Scientist: The target is a HIT family protein from Alcaligenes, and the site is made of loops flanked by strands and helices. The binder is a nanobody, numbered sequentially along its chain.

Target sequence: MSTHACPLCALKPDQWLWSGSGLQVLAVTDSPFPGYTRVIWQDHVAEMTDLSEEQRQHIMAAVYVVEQTQREQLGVAKINLAQFGNQVPHLHWHIIPRWKNDPFFPDSAWSPAPTRTEEQKQSWASHEQRLLEHVGEYQQALRTALEARFKH

Starting binder: QVQLQESGGGLVQPGGSLRLSCAASGRTIDRYAASWFRQAPGKEREFVAVAGAYRRTIFYADSVQGRFTVSRDDAKNTVYLQMNSLKPEDTAVYYCAIARFFDLLGEYLYWGQGTQVTVSA

This is the structural model for those sequences.
């Protein structure tokens, strides 16, 4: 996929939560996991080993800032970290907060959702509502943490 | 594998309307975000509209807000773009695309071949 056809290469400033130091951080807004966040290497690079050791450490530092902020703000049971890219070979990490009552637990976000009872659906609906009310605060804490880590 | 086929393009006068369709085959698309993009000759592909997978959130590009409406009929496995009050600057090839976890700039897994819309007097 050429860079001009790549949706991640076409990102514009009003679409990021934060950008700096060759990195872009985005919210995934229509998902079953409030706070689901992506970290993107700004240049079109397909694989982690296409980066130097220093560059690999650099992007992972951002991933860990996101993970730590999710842990501090969202009451997660687990964080899932994933890197794919079969369809969009532009380096990006998924940082996905998980809860034991979320619609997919214990399965991955890419698996079919398990069948749930009405009680399980209501438990998640109530929990999801509280999380959505807090996402703005999570995102602001994340911007502050990224700024502190990467911009002087 | 999902295949997407757009239809409904054509030649229309300024102020006119068209309805584009994007028929999916191979899998149901009810768990995918569905988006419309367009590309005019010599320009970058630009986002037009998205209908989300999970919350069915709808967003439009500023240039089409109030004139275009995206919708989906999951029973027919089809996504639509109703385009009203068309302007010459809407002339482009229109593509539909789908993604598993939507955002405006998410990873789009499948793209259609495109349908031409031409707005001219």
């Amino acid at each position: 996929m050429s860079t001009h056809a790549c949706p991640l290469c076409a990102l514009k400033p009003d679409q990021w939560l934060w950008s700096g130091s060759g990195l872009q951080v985005l919210a995934v807004t229509d998902s079953p996991f409030p706070g689901y966040t992506r970290v993107i290497w700004q240049d079109h690079v397909a694989e982690m080993t296409d980066l130097s050791e220093e560059q690999r450490q650099h992007i992972m530092a951002a991933v860990y800032v996101v993970e730590q902020t999710q842990r501090e703000q969202l009451g997660v049971a687990k964080i899932n970290l994933a890197q794919f890219g079969n369809q969009v070979p532009h380096l990006h990490w998924h940082i996905i907060p998980r809860w034991k009552n979320d619609p997919f637990f214990p399965d991955s976000a890419w698996s079919p959702a398990p069948t749930r009872t009405e009680e399980q659906k209501q438990s998640w609906a109530s929990h999801e509502q509280r999380l959505l009310e807090h996402v703005g605060e999570y995102q602001q804490a994340l911007r502050t943490a990224l700024e502190a880590r990467f911009k002087h | 594998q999902v295949q997407l086929q757009e239809s409904g393009g054509g030649l229309v006068q300024p102020g006119g309307s068209l309805r584009l369709s994007c028929a999916a085959s191979g899998r149901t698309i009810d768990r995918y975000a569905a988006s419309w993009f367009r590309q005019a000759p010599g320009k970058e592909r630009e986002f037009v509209a998205v209908a989300g997978a999970y919350r069915r959130t709808i967003f439009y590009a500023d240039s089409v807000q109030g004139r275009f409406t995206v919708s989906r009929d999951d029973a027919k496995n089809t996504v639509y773009l109703q385009m009203n009050s068309l302007k010459p600057e809407d002339t482009a090839v229109y593509y539909c695309a789908i993604a598993r976890f939507f955002d405006l700039l998410g990873e789009y897994l499948y793209w259609g071949q495109g349908t031409q819309v031409t707005v001219s007097a």

Colleague: All structures and binding effects here are predictions, not measurements. Replacements are always in the binder, and each step is compared with the parent sequence, the best so far.

Scientist: Take Y54N+L105Q+G106F. Y54 in CDR2 lies against target D30, S31 and P32, hydrogen-bonding to D30 and E128. In CDR3, L105 meets target L11 and L26, and G106 grazes R38. Is the effect positive, negative or null?

Colleague: Negative for predicted affinity, with no reliable pose. Small polar side chains may cover those surfaces poorly.

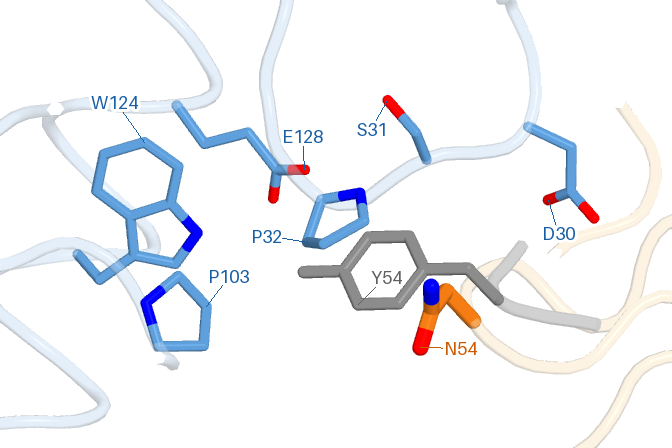
Y54N near target D30, S31, P32 and E128, with old side chains gray, new ones orange and target residues blue. Each close-up shows one of several predicted models, with close polar atoms joined by dashes; the discussion ignores those that don't recur across predictions.

Scientist: Any benefit from T57K+F102Y+E107I? T57 brushes target D30, F102 rests against it, and E107 hydrogen-bonds to target H92.

Colleague: No predicted benefit or harm, though the pose is too uncertain to explain why. The parent sequence stays.

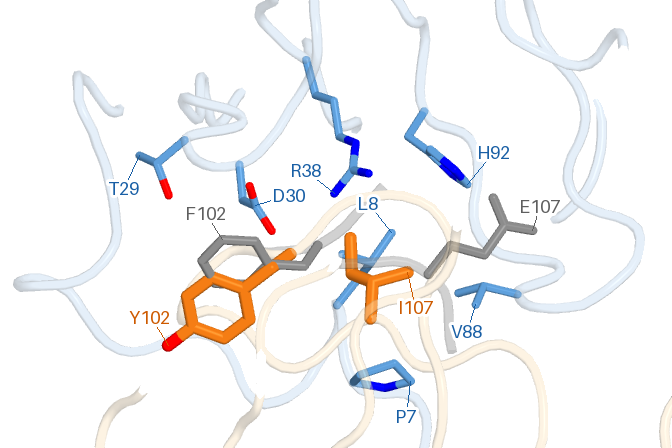
E107I and F102Y near target D30, R38 and H92.

Scientist: Is F102Y+L105F+Y108F a stronger binder? F102 contacts target D30, L105 contacts L11 and L26, and Y108 skims Q87.

Colleague: No, it is predicted to bind about as well, and is set aside. Y102 adds a backbone hydrogen bond with target D30, while F105 meets target P7, L11 and Q15, apparently an even trade.

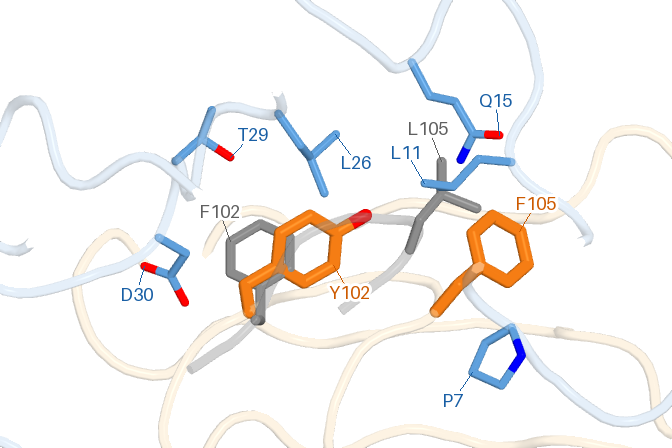
L105F and F102Y near target P7, L11, Q15 and D30.

Scientist: Does Y54E+F101L+D103S lose affinity? Y54 covers target D30 through P32, and F101 nestles among target S31, P32, F33, Y36, A109 and W110. D103 forms a salt bridge with target R38.

Colleague: Yes, predicted affinity is lost, and no dependable pose emerges. Removing both rings and placing an acid near target D30 could each hurt.

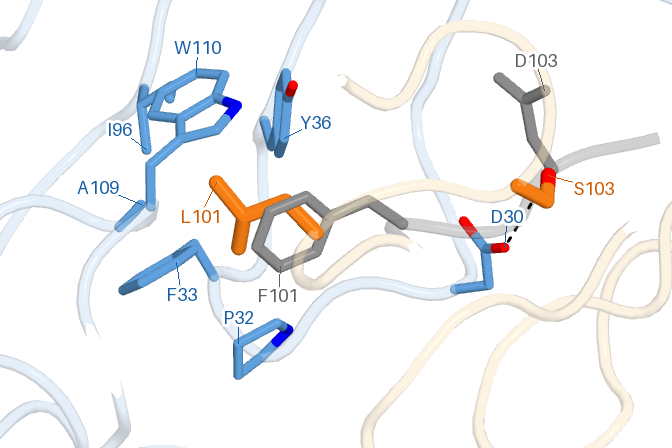
F101L and D103S near target P32, Y36 and W110.

Scientist: How does D103G+L104G+L105F compare? D103 pairs with target R38, L104 has no lasting contact, and L105 touches target L11 and L26.

Colleague: It outperforms the parent sequence in predicted affinity and replaces it. The salt bridge goes, as does Y54's bond to target E128. The glycines touch only lightly, but F105 settles against target P7, L8, L26 and R38. Since L105F brings no gain in its earlier combination, the glycines may let CDR3 seat the ring better.

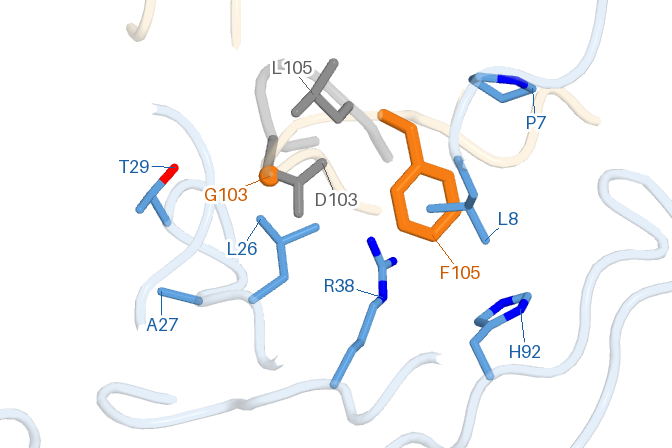
L105F and D103G near target P7, L8, L26 and R38.

Scientist: Does R31G+R100K reduce the binder's hold? R31 in CDR1 grazes target F104 and A113. R100 leans on target W110 and hydrogen-bonds to the backbone of A109 and S111.

Colleague: No, the predicted hold becomes firmer, and both replacements carry forward. G31 makes no steady contact, while K100 loses the hydrogen bonds but lies against target F104 and W110. Lysine's slim chain may suit those rings, though either replacement could be responsible.

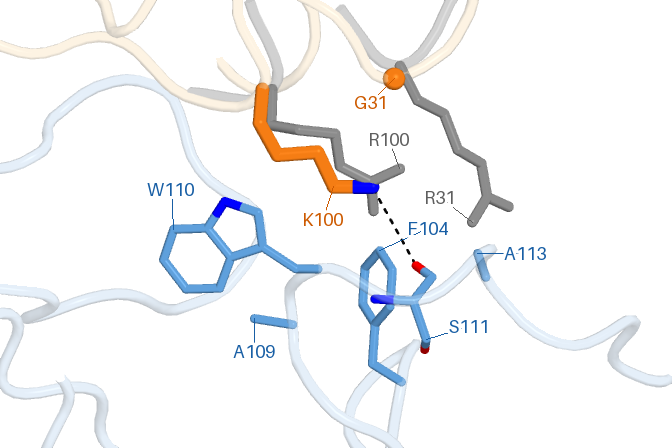
R100K and R31G near target F104, A109 and W110.

Scientist: What effect does Y54F+F102H+F105V have? Y54 covers target D30 through P32, F102 bonds backbone to backbone with target T29 and D30, and F105 occupies the patch around target L8.

Colleague: A negative one, by prediction. F54 and H102 keep those contacts, but V105 shifts to target P7, L11 and Q15, and binder T57 loses its contact with D30. Valine is probably too small for that patch.

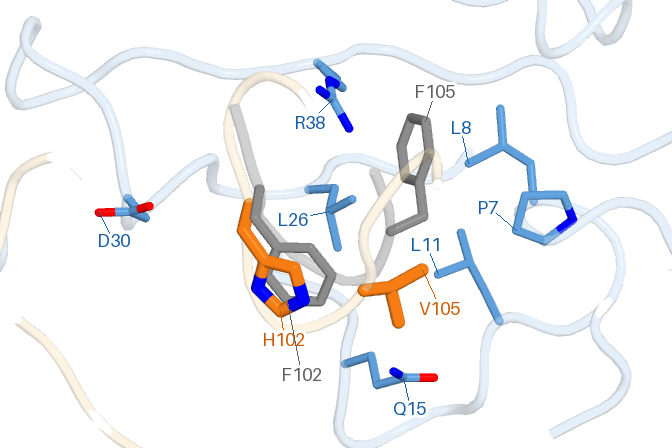
F105V and F102H near target L8, L26 and D30.

Scientist: Any benefit from Y54L+R55Q+T57V? All these positions touch and hydrogen-bond to target D30. R55 also bonds to target S31, meets L132 and forms a salt bridge with E128.

Colleague: None, it is a large predicted liability, without a trustworthy pose. Losing a ring, a positive charge and a hydroxyl likely leaves this acidic surface poorly matched.

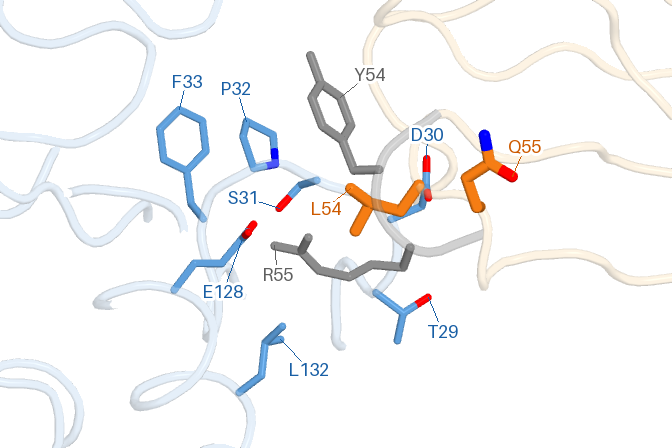
R55Q and Y54L, overlaid on the parent sequence's pose, near target D30, E128 and L132.

Scientist: Is A33S+K100R+G103D stronger? A33 brushes target D30, K100 lies against target F104 and W110, and G103 skims target L26 through T29 and R38.

Colleague: No, it is predicted to be far weaker. S33 still only brushes D30. R100 bonds to target A109's backbone but leaves the rings, and D103 meets target V28 and pairs with R38. Those polar bonds may not repay the cost of shedding water.

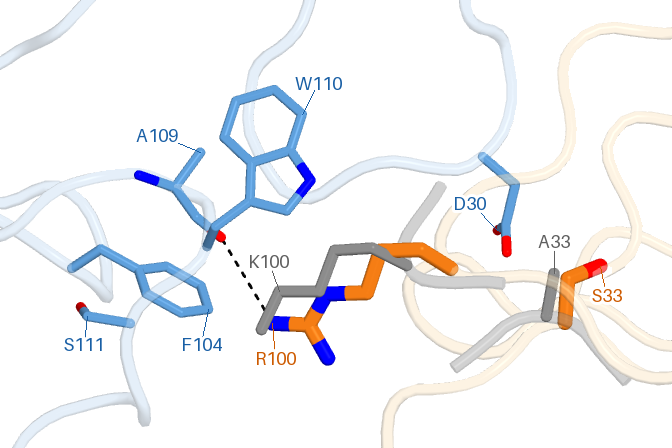
K100R and A33S near target D30, F104 and W110.

Scientist: Does R56S+F102A+G103I lose affinity? R56 grazes target D30, F102 has backbone bonds with target T29 and D30, and G103 lightly meets the stretch around target V28.

Colleague: Yes, predicted affinity falls. S56 loses contact, A102 loses its bonds, and I103 presses against target L26 and V28. Binder R55, K100 and F101 gain hydrogen bonds, but R55 and T57 lose theirs to target D30, a likely source of the cost.

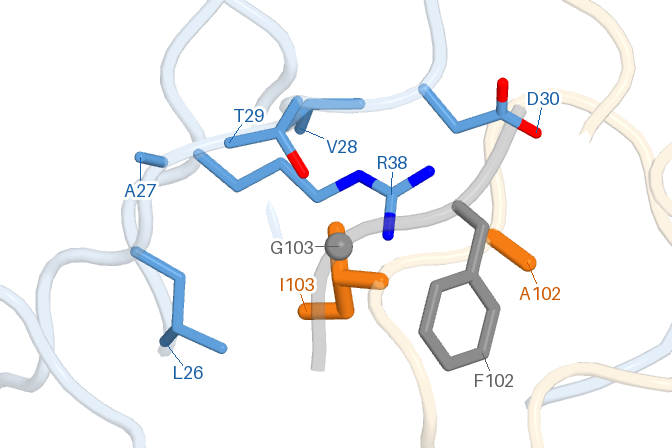
G103I and F102A near target L26, V28 and D30.

Scientist: How does F101L+Y108M compare? F101 sits in the pocket around target P32, Y36 and W110, and Y108 skims target Q87.

Colleague: It falls far short in predicted affinity. M108 still skims Q87, but L101 reaches only target F104 and A109. The pose shifts, breaking bonds to target T29 and D30. Leucine probably cannot fill the pocket as a flat ring does.

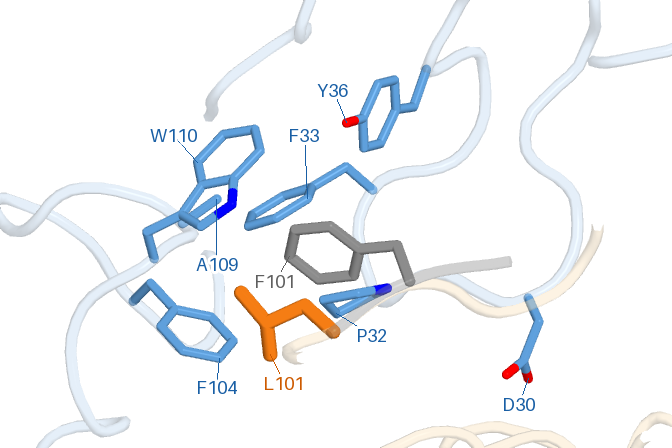
F101L near target P32, Y36, F104 and W110.

Scientist: Does G52K+Y54S+T57S reduce the hold? G52 brushes target D30, Y54 covers D30 through P32, and T57 hydrogen-bonds to D30.

Colleague: Yes, the predicted hold is greatly reduced, and the pose is uncertain. Lysine may crowd the loop, while serine offers little in place of a ring.

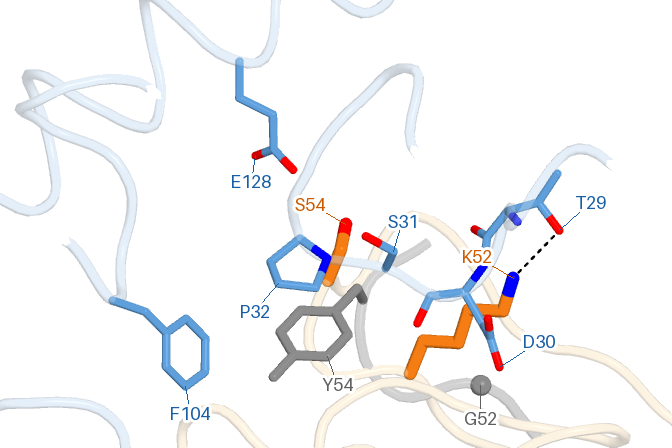
Y54S and G52K near target D30, S31 and P32.

Scientist: And the effect of Y54F+K100R+G103D? Y54 lies along target D30 through P32, K100 against target F104 and W110, and G103 beside target V28 and R38.

Colleague: Predicted to be negative. F54 keeps tyrosine's contacts, R100 touches target W110 and bonds to A109, and D103 pairs with target R38. Binder F105 loses target V88, so aspartate may disturb the loop's fit.

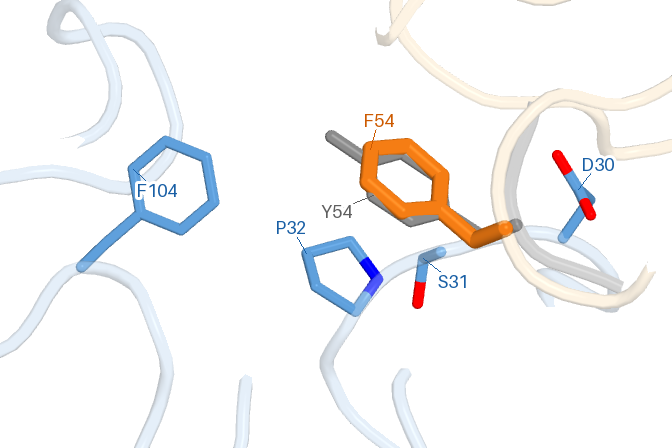
Y54F near target D30, S31 and P32.

Scientist: Any benefit from K100R+G103D alone, with K100 against the target's rings and G103 beside its R38?

Colleague: None, it is a predicted liability. R100 keeps both rings and bonds to target A109 and S111, and D103 regains the salt bridge, so contacts don't explain the loss. The pair is costly without Y54F, and the steeper fall with A33S suggests that serine adds harm.

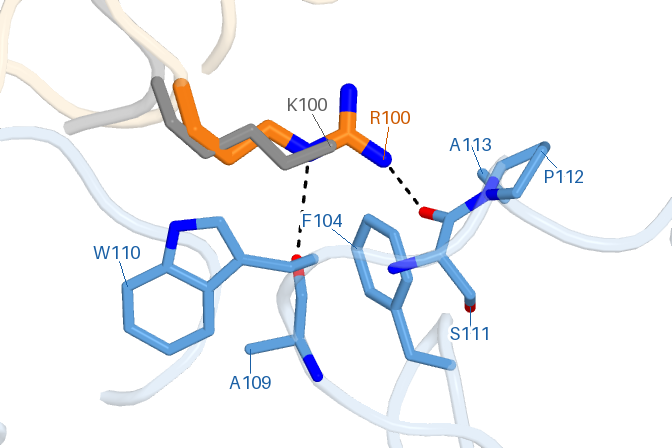
K100R near target F104, A109, W110 and S111.

Scientist: Is F101L+F102L+G106K stronger? F101 fills the pocket by target Y36, F102 bonds with target T29 and D30, and G106 grazes target V88.

Colleague: No, it is expected to be much weaker, and no convincing pose appears. That fits a need for a ring at binder position 101, though the other replacements may contribute.

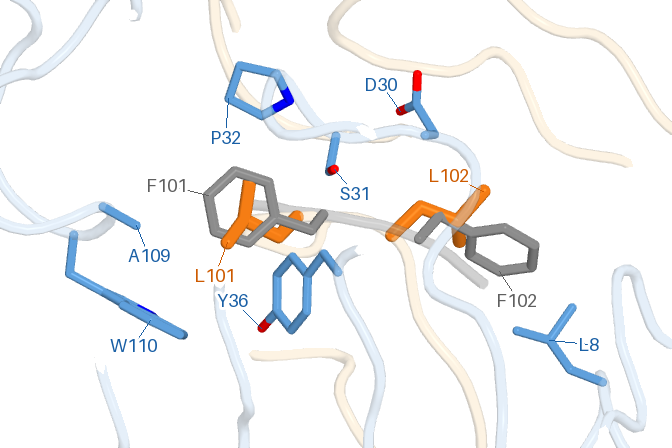
F101L and F102L near target D30, Y36 and W110.

Scientist: Does A53K+Y54S+T57R lose affinity? A53 and Y54 bond to target D30 through their backbones, T57 through its side chain, and Y54 also covers target P32.

Colleague: Yes, predicted affinity drops sharply, leaving no reliable pose. Extra positive charge near D30 apparently cannot substitute for a close fit.

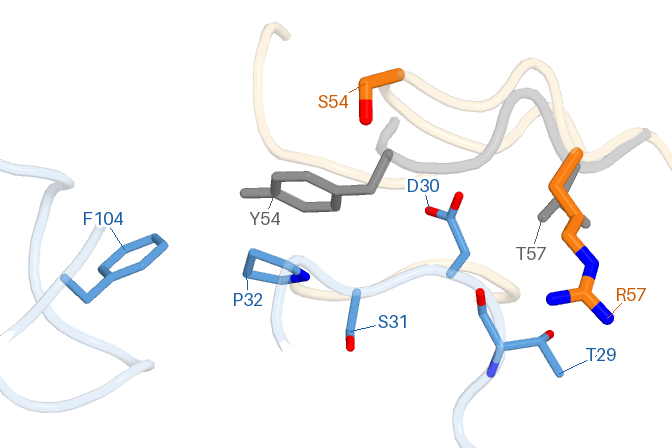
T57R and Y54S, overlaid on the parent sequence's pose, near target D30, S31 and P32.

Scientist: How does F101Y+F102W+L109R compare? F101 occupies the pocket by target Y36, F102 has backbone bonds with target T29 and D30, and L109 rests against target Q87.

Colleague: It does better in predicted affinity and becomes the parent sequence. Y101 keeps most pocket contacts and adds a hydrogen bond to target A109's backbone. W102 retains the backbone bonds, and R109 just brushes Q87. The new hydroxyl is a plausible cause, but is not isolated.

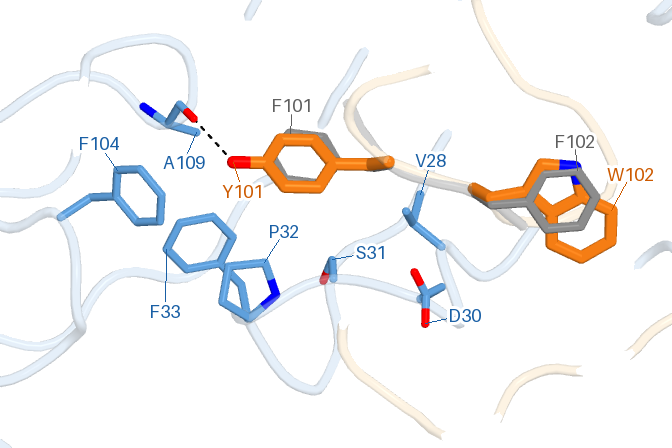
F101Y and F102W near target D30, P32 and A109.

Scientist: Does G31T+F59A+A99G reduce the hold? None of the old residues steadily touches the target.

Colleague: No, the predicted hold tightens, and these carry forward. T31 meets target F104, while A59 and G99 make no steady contact. Binder Y101 gains a backbone bond to target R38 as W102 loses its bond to T29. The added contact or a subtle loop adjustment may explain it.

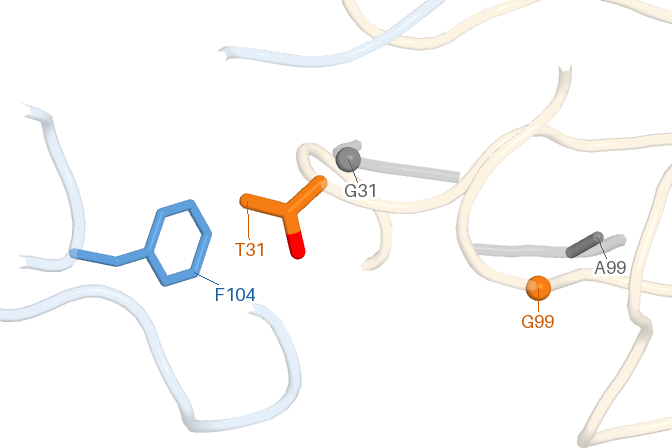
G31T and A99G with target F104.

Scientist: Which design is best overall?

Colleague: This last one, predicted to bind far better than the start, with a confidently modelled interface: QVQLQESGGGLVQPGGSLRLSCAASGRTIDTYAASWFRQAPGKEREFVAVAGAYRRTIAYADSVQGRFTVSRDDAKNTVYLQMNSLKPEDTAVYYCAIGKYWGGFGEYRYWGQGTQVTVSA

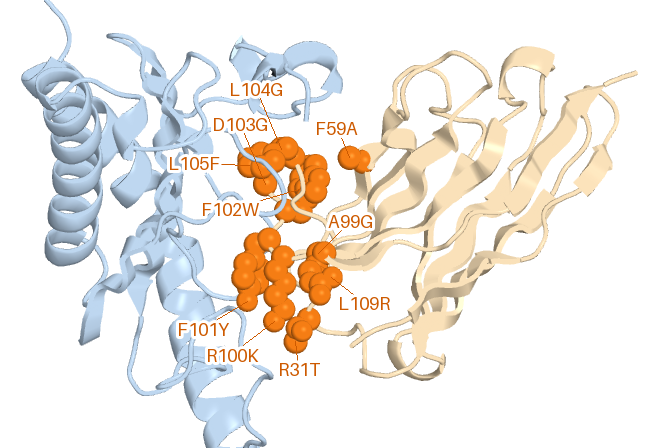
The final complex, with the target pale blue, the binder pale orange and side chains differing from the start as orange spheres.

Scientist: What does this target want from a binder?

Colleague: The predictions favor a close-fitting CDR2 around target D30, with A53, the ring of Y54, the hydroxyl of T57, and R55's positive charge paired with target E128. In CDR3 they favor an aromatic at 101 for the pocket by target Y36 and W110, a large ring at 102 whose backbone bonds to D30, and phenylalanine at 105 against target P7, L8 and L26, preceded by glycines at 103 and 104. Binder K100 and T31 meet target W110 and F104 respectively, and E107 pairs with target R38 and bonds to H92.

They disfavor removing the rings at 54 or 101, shrinking 105, crowding CDR2, and restoring R100 with D103. Most replacements come in groups, so individual credit is tentative, but shape appears to matter more than extra polar bonds.